Nanobody variants against an SCP domain-containing protein

Target, an SCP domain-containing protein from Eutheria: MTMKYFLYLAAATGFLPVWIIQAKPTPVPYVPYNTLLTELATVQEEIVTVHNTLRRGVVPSASNMLKMDWSEEAAQNARMLSKQCELRESNSIKRRITNTFCGENMHLTTYPISWSSVIKIWYNESKYFKYGEQISTDDGLTIEHYTQIVWATSYLIGCGISSCPKRLATQFLYICHYCHD

Starting nanobody, numbered sequentially rather than by an antibody scheme: EVQVVESGGGLVQPGGSLRLSCAASGFRTFSYMGVVAWYRQAPGNQHERVAIILSDGDTIYRDSVKGRFTISRDNAKNTGYLQMNSLKSEDTAVYYCATVGPPSSRSGRPRRYWGQGTQVTVSS

Predicted structure:
Amino acid sequence: MTMKYFLYLAAATGFLPVWIIQAKPTPVPYVPYNTLLTELATVQEEIVTVHNTLRRGVVPSASNMLKMDWSEEAAQNARMLSKQCELRESNSIKRRITNTFCGENMHLTTYPISWSSVIKIWYNESKYFKYGEQISTDDGLTIEHYTQIVWATSYLIGCGISSCPKRLATQFLYICHYCHD
Amino acid sequence: EVQVVESGGGLVQPGGSLRLSCAASGFRTFSYMGVVAWYRQAPGNQHERVAIILSDGDTIYRDSVKGRFTISRDNAKNTGYLQMNSLKSEDTAVYYCATVGPPSSRSGRPRRYWGQGTQVTVSS
Repeated sequence: MTMKYFLYLAAATGFLPVWIIQAKPTPVPYVPYNTLLTELATVQEEIVTVHNTLRRGVVPSASNMLKMDWSEEAAQNARMLSKQCELRESNSIKRRITNTFCGENMHLTTYPISWSSVIKIWYNESKYFKYGEQISTDDGLTIEHYTQIVWATSYLIGCGISSCPKRLATQFLYICHYCHD
Repeated sequence: EVQVVESGGGLVQPGGSLRLSCAASGFRTFSYMGVVAWYRQAPGNQHERVAIILSDGDTIYRDSVKGRFTISRDNAKNTGYLQMNSLKSEDTAVYYCATVGPPSSRSGRPRRYWGQGTQVTVSS
């Protein structure tokens, strides 16, 4: 709710900024990369279940929130795109599946974490406001991941992950595609 | 297509109040405003988010307006509101409402829509 209140408190122990005094979040546990492969049925079930659980928690009035199911077609696109190891939003044509276009959420880490953790990071991005809240000319508010998860007419989801070798460390690129109507 | 119209701005003395409204229309499949955000831009400054109400009803405020501004929505009317109390000269800006609407066919992702803005002037 209000971690920002702590930014303006002077610490009784001296001249420390509020965010230095705040307890750091518990680190998200690392998991083996091979447990994240979206070809695994258990991973597909995890991804679908976490999304549907979060979607049931939003305001229901006047909204028809569709239950999401796994789409292997969307997942194949997401896997292929993740192997390109680019954090830049993909061309929507490359996300197309039979009869619909799909939106995209992406996350890049230097350590492998569970899909549940990544999806919750996407969902909570607007609740734990960051200091990049100033608005650019186009979009200064990081809510696009949240809105993609809770968009009521999304009914198909497909995700992929890749390991991306870099000069100093391997990075892990998580992609989910969300297909509507 | 989705249209967003802000209203309720005006000239007010310091300490006064205004209530801004944000009406959204153009949804073909449903009229539901799940996310409403208010931004403001003063001359020479960049846009800044003032308040947001999320689909689950959580509200988040910029520190400088917390306790003075209240964001709310009426989902049946597809309308968002920003009640601004105890206004200060620093609150003078054009206020913009943003909401989320249907994807364009080209992107496939839900889009953020903005109105034209409404001027709030806190003078003297």

Every structure here, and every reported effect on binding, is a computational estimate rather than a measurement.

P103H, in CDR3 of the starting nanobody, came back with predicted affinity sharply down. The proline had rested against target W151 and H180. The variant could not be placed reliably on the target, so the histidine's contacts are unknown. Proline stacks well on aromatic rings and restrains a loop, and losing either property may have mattered. The starting design remained the template, meaning the best design so far.

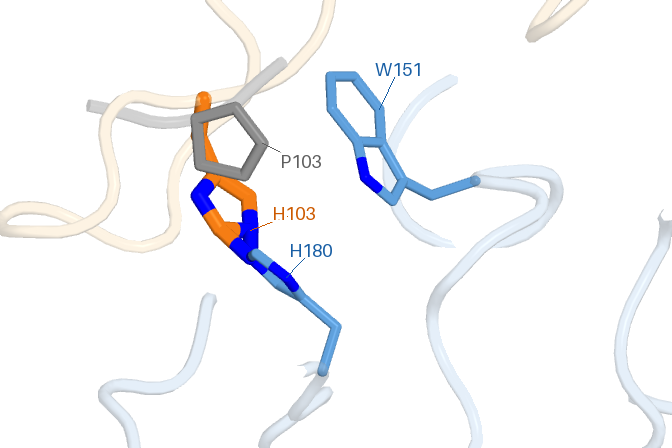
P103H beside target W151 and H180, with the old side chain gray, the new one orange and target residues blue. Each close-up shows one of several predicted models, with close polar atoms joined by dashes; the text goes by what most predictions agree on, which may be fewer bonds.

With S55R in CDR2, the binder appeared in the model to bind far less tightly. The serine had sat against target V58 and Y146, its backbone hydrogen bonding to Y146 and to the target backbone at V59. No trustworthy complex emerged for the arginine, which was plausibly too long for a site where the chains approached so closely.

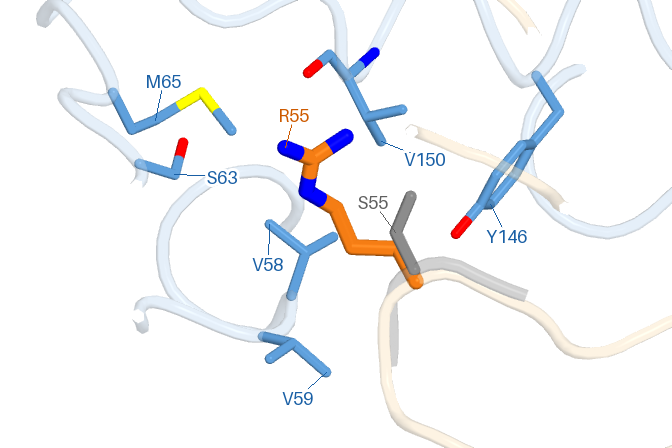
S55R laid onto the earlier design's pose, with target V58, V59, S63, M65, Y146 and V150.

Carrying F30W/I60V/S105F, the binder was improved in predicted binding relative to the template. In CDR3, S105 had only grazed target F101, whereas F105 packed against it, a reasonable pairing of aromatic rings. Binder V60 kept the isoleucine's contact with target K127, and position 30 in CDR1 went from brushing target A62 to having no stable partner. Binder P103 also reached target F101, although binder S55 lost its backbone bond to target V59. The extra packing around F101 could explain the gain, but no replacement was tested alone. This became the template.

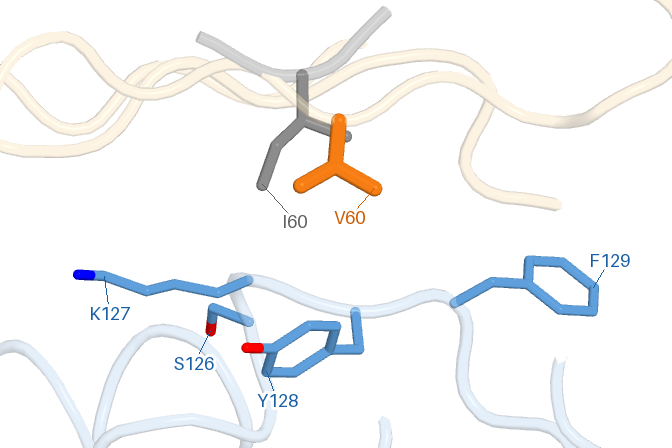
I60V with target S126, K127, Y128 and F129.

The sequence containing G108S was predicted to bind much more loosely. This CDR3 glycine had made backbone hydrogen bonds to target G103 and H180. Serine bonded instead to target E89 and the backbone of E104, while binder R111 lost its salt bridge to E89 and binder R106 its bond to target S92. Even a small side chain apparently rearranged the loop, and the new bonds did not compensate.

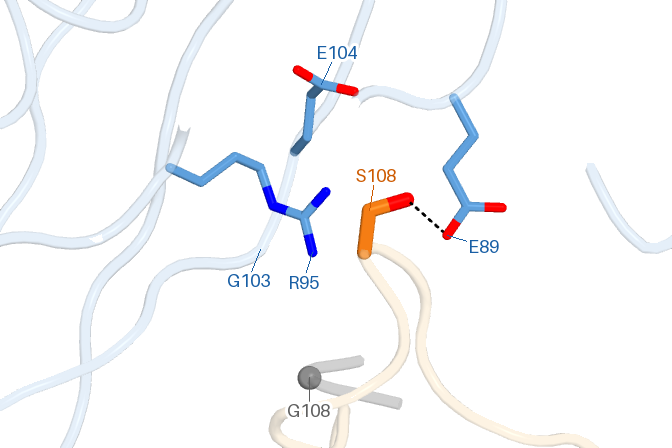
G108S, with the old binder laid onto the new pose, near target E89, R95, G103 and E104.

In silico, V60Y raised affinity by a large margin. Valine at this CDR2 position had touched only target K127, while tyrosine lay against both K127 and F129. A broad ring suits a surface formed by a lysine's hydrocarbon stem and a phenylalanine. The framework joined in too: binder Y39 met target I135, binder Q46 met target G132, and binder H47 formed a backbone bond with target E133. Binder D58 lost its salt bridge to K127, evidently an affordable cost. Y60 was carried forward.

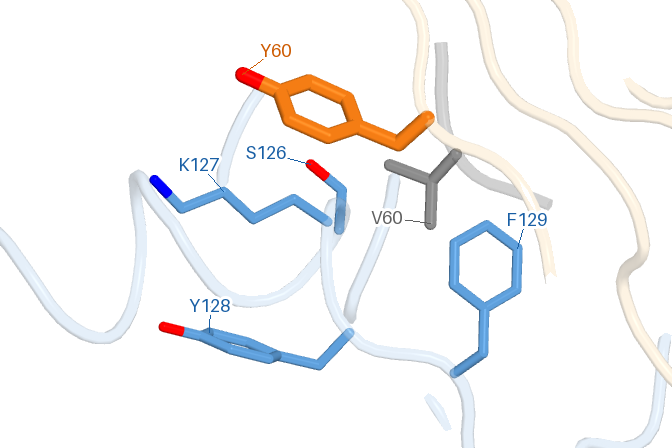
V60Y with target S126, K127, Y128 and F129.

The M33G/V100I variant was expected to bind more tightly than the template. In CDR3, isoleucine kept the valine's contacts with target I143 and T147 and extended to W151. In CDR1, M33 had leaned on that same tryptophan, whereas glycine only skimmed the nearby surface. Binder F27 now packed against W151 and binder Y32 made a backbone bond to target A152, though binder P102 and P110 gave up some packing. Removing the methionine may have let CDR1 resettle, but the two replacements cannot be credited separately. Both went into the template.

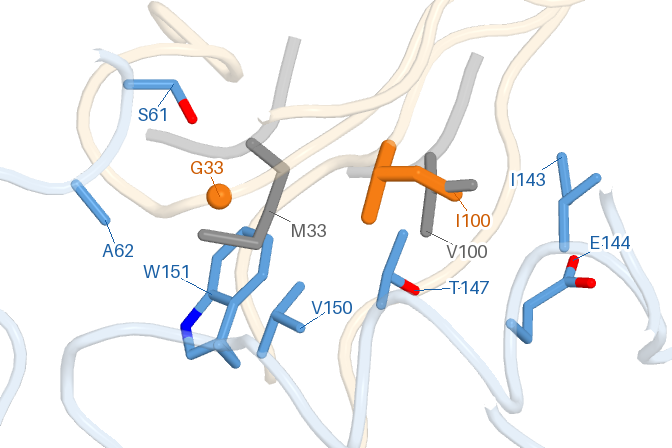
V100I and M33G among target S61, A62, I143, E144, T147, V150 and W151.

For Y60V/I100V/R106S, computed affinity was down steeply. The smaller V60 no longer reached target F129, and V100 no longer reached target W151. Binder S106 kept the hydrogen bond to target S92, which used its backbone. Given the earlier result for V60Y alone, losing the tyrosine probably accounted for a good part of the drop.

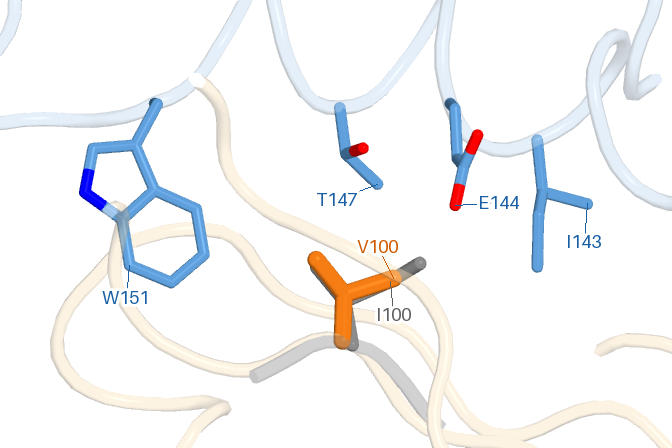
I100V with target I143, E144, T147 and W151.

With G34F/I100N/S107H, the modelled binder appeared to hold the target far less tightly. Binder N100 retained target T147 but lost I143 and W151, as might be expected of a polar amide on a largely hydrophobic patch. In CDR1, G34 had lightly touched T147 and W151, yet F34 found no lasting contact, and binder F27 and Y32 lost their respective links to target W151 and A152. Binder H107 preserved the backbone bond to target R95. Either polarity at 100 or bulk at 34 could have been responsible.

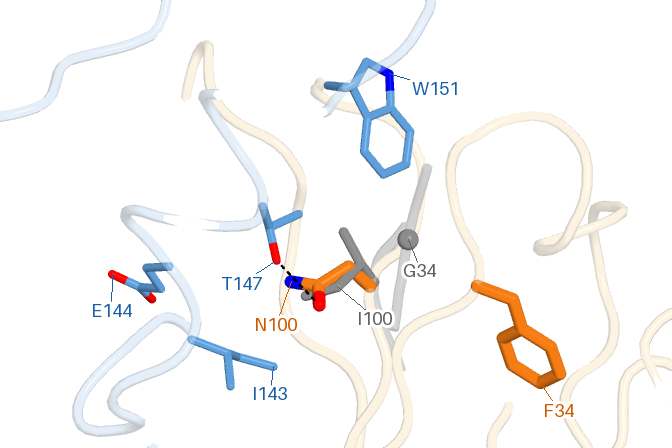
I100N and G34F with target I143, E144, T147 and W151.

Carrying D56M/I100L/P110Q, the binder was severely impaired in predicted binding. In the template, D56 of CDR2 had made only glancing contacts around target V58, while binder I100 and P110 both pressed on target W151. The variant gave no dependable binding geometry, so contacts cannot explain the result, and the leucine cannot be judged apart from its companions.

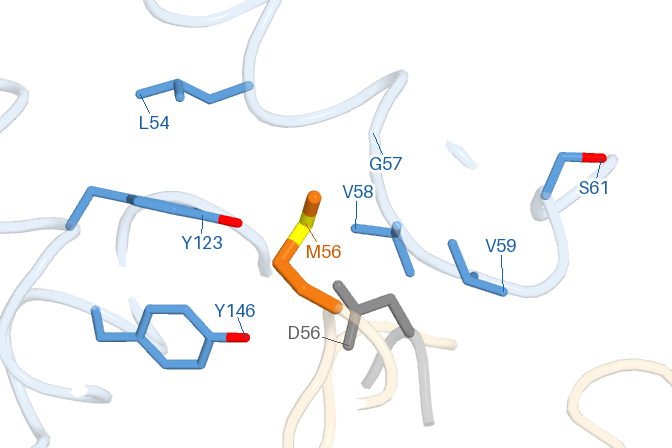
D56M near target L54, G57, V58, V59, S61, Y123 and Y146.

The sequence containing G33P/G108V bound much more loosely in the prediction. Both new side chains found packing that the glycines had lacked, P33 on target W151 and V108 on target S92 and F101. However, position 108 lost its backbone bond to target G103, though it kept the one to H180. Binder F27 also left W151, and binder Y32 left target A152 and T153. As with G108S, the likely lesson is that a glycine can be worth more for the backbone arrangement it permits than a side chain is for its contacts.

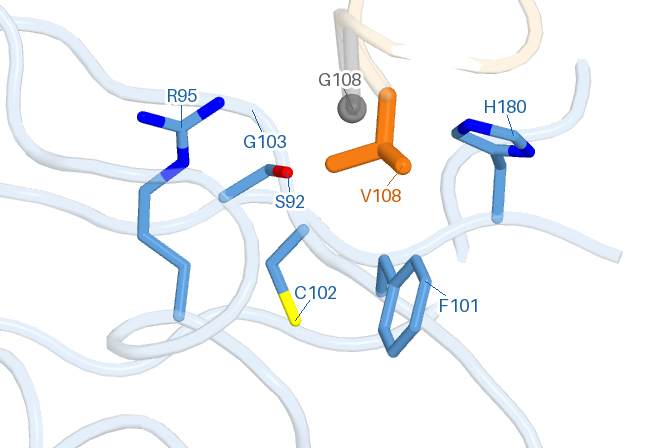
G108V with target S92, R95, F101, C102, G103 and H180.

In silico, G101L lowered affinity greatly. At this CDR3 position, leucine made no more than the glycine's marginal contact with target W151. Binder P102 gained packing on that tryptophan, but binder F27 and I100 lost theirs, and binder V35 came off target T147. The added bulk seems to have displaced useful neighbors while contributing little itself.

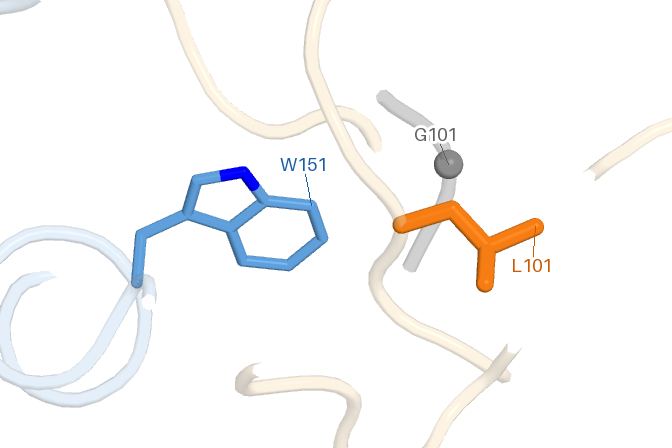
G101L beside target W151.

The D56L/I100N variant was expected to bind far more weakly than the template. Binder L56 settled against target V58, V59 and P60, where the aspartate had hardly engaged. Binder N100, however, kept only target W151 and lost I143 and T147. Both variants containing N100 thus lost its contact with I143, which suggests a need for a hydrophobic residue there, although a cost from L56 cannot be excluded.

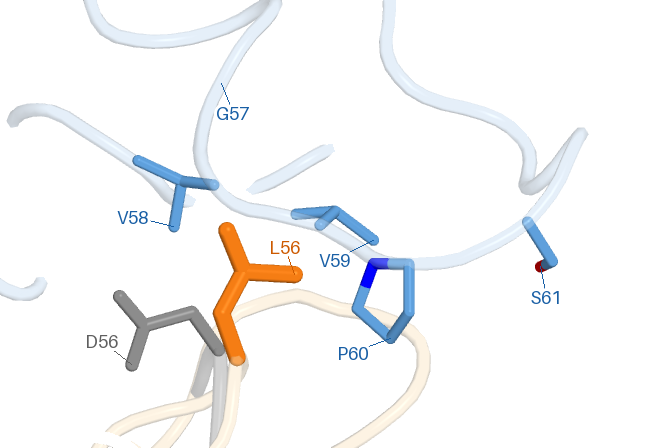
D56L with target G57, V58, V59, P60 and S61.

I100Y/S107R/P110A came back with predicted affinity well down. All three replacements lay in CDR3. Y100 held target I143 but lost T147 and W151, A110 contacted T147 in place of the proline's W151, and R107 merely brushed target R95, to which the serine's backbone had bonded. Binder F27 came away from W151 as well. Weaker packing around that tryptophan is a plausible cause, though the blame cannot be divided.

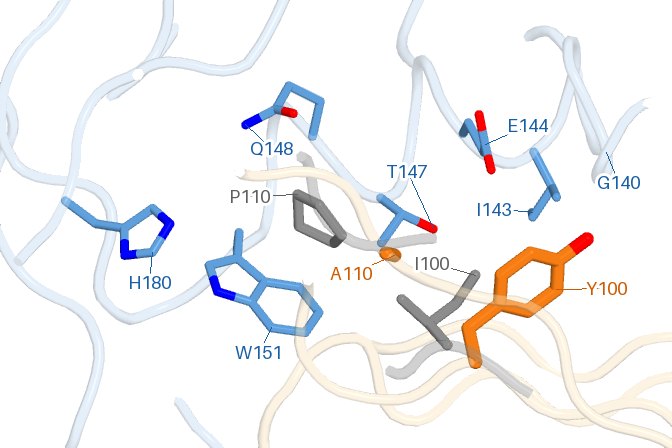
I100Y and P110A with target G140, I143, E144, T147, Q148, W151 and H180.

With P102H in CDR3, the binder appeared, by calculation, to bind much less tightly. The proline had scarcely touched target W151, and histidine packed against both W151 and H180. Meanwhile binder F27, V35 and R49 lost their packing on target W151, T147 and I143, respectively. The proline probably served to shape the loop, so a local gain in contact came at the expense of the wider fit.

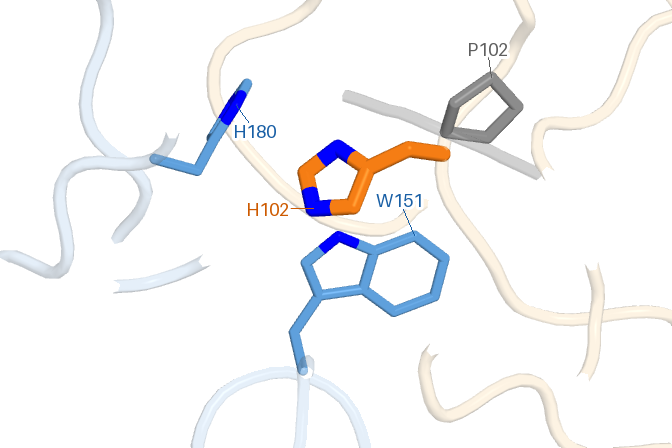
P102H with target W151 and H180.

Carrying S55R/P110A/R111Y, the binder was strongly impaired in predicted binding against the template. Binder S55 had hydrogen bonded to target S61 and Y146, binder P110 had rested on target W151, and binder R111 had formed a salt bridge with target E89, which a neutral tyrosine cannot reproduce. The variant's placement was too uncertain to read new contacts. S55R had been very damaging alone and may have sufficed here.

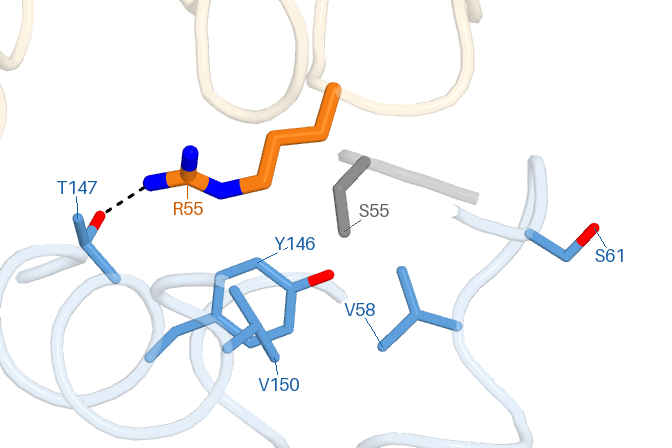
S55R with target V58, S61, Y146, T147 and V150.

The best design overall was the template produced by M33G/V100I, which differed from the start by F30W/M33G/I60Y/V100I/S105F. It was predicted to bind far better than the start, with a confidently modelled interface.

Its sequence: EVQVVESGGGLVQPGGSLRLSCAASGFRTWSYGGVVAWYRQAPGNQHERVAIILSDGDTYYRDSVKGRFTISRDNAKNTGYLQMNSLKSEDTAVYYCATIGPPSFRSGRPRRYWGQGTQVTVSS

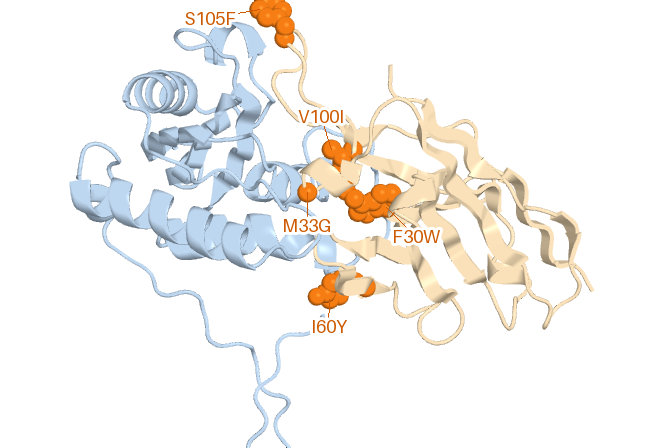
The whole final complex, with the target pale blue, the binder pale orange and side chains that differ from the start as orange spheres.

For this target, the predictions favored a binder that surrounded target W151 with F27, Y32, I100, P103 and P110. Position 100 did best as a branched hydrophobic residue spanning target I143, T147 and W151, with isoleucine there accompanied by glycine at 33. The clearest single gain was an aromatic tyrosine at binder position 60, covering target K127 and F129. The favored design also kept a small serine at 55 beside target Y146, glycine at 108 for backbone pairing with target G103, and arginines at 111 and 112 opposite target E89 and E144.

The predictions argued against arginine at binder position 55, added side chains at G101 or G108, and histidine in place of P102 or P103. Polar or aromatic residues at 100 also fared poorly, though only ever tested in combination. New local contacts did not pay when they came with the loss of backbone pairing or of the packing around target W151.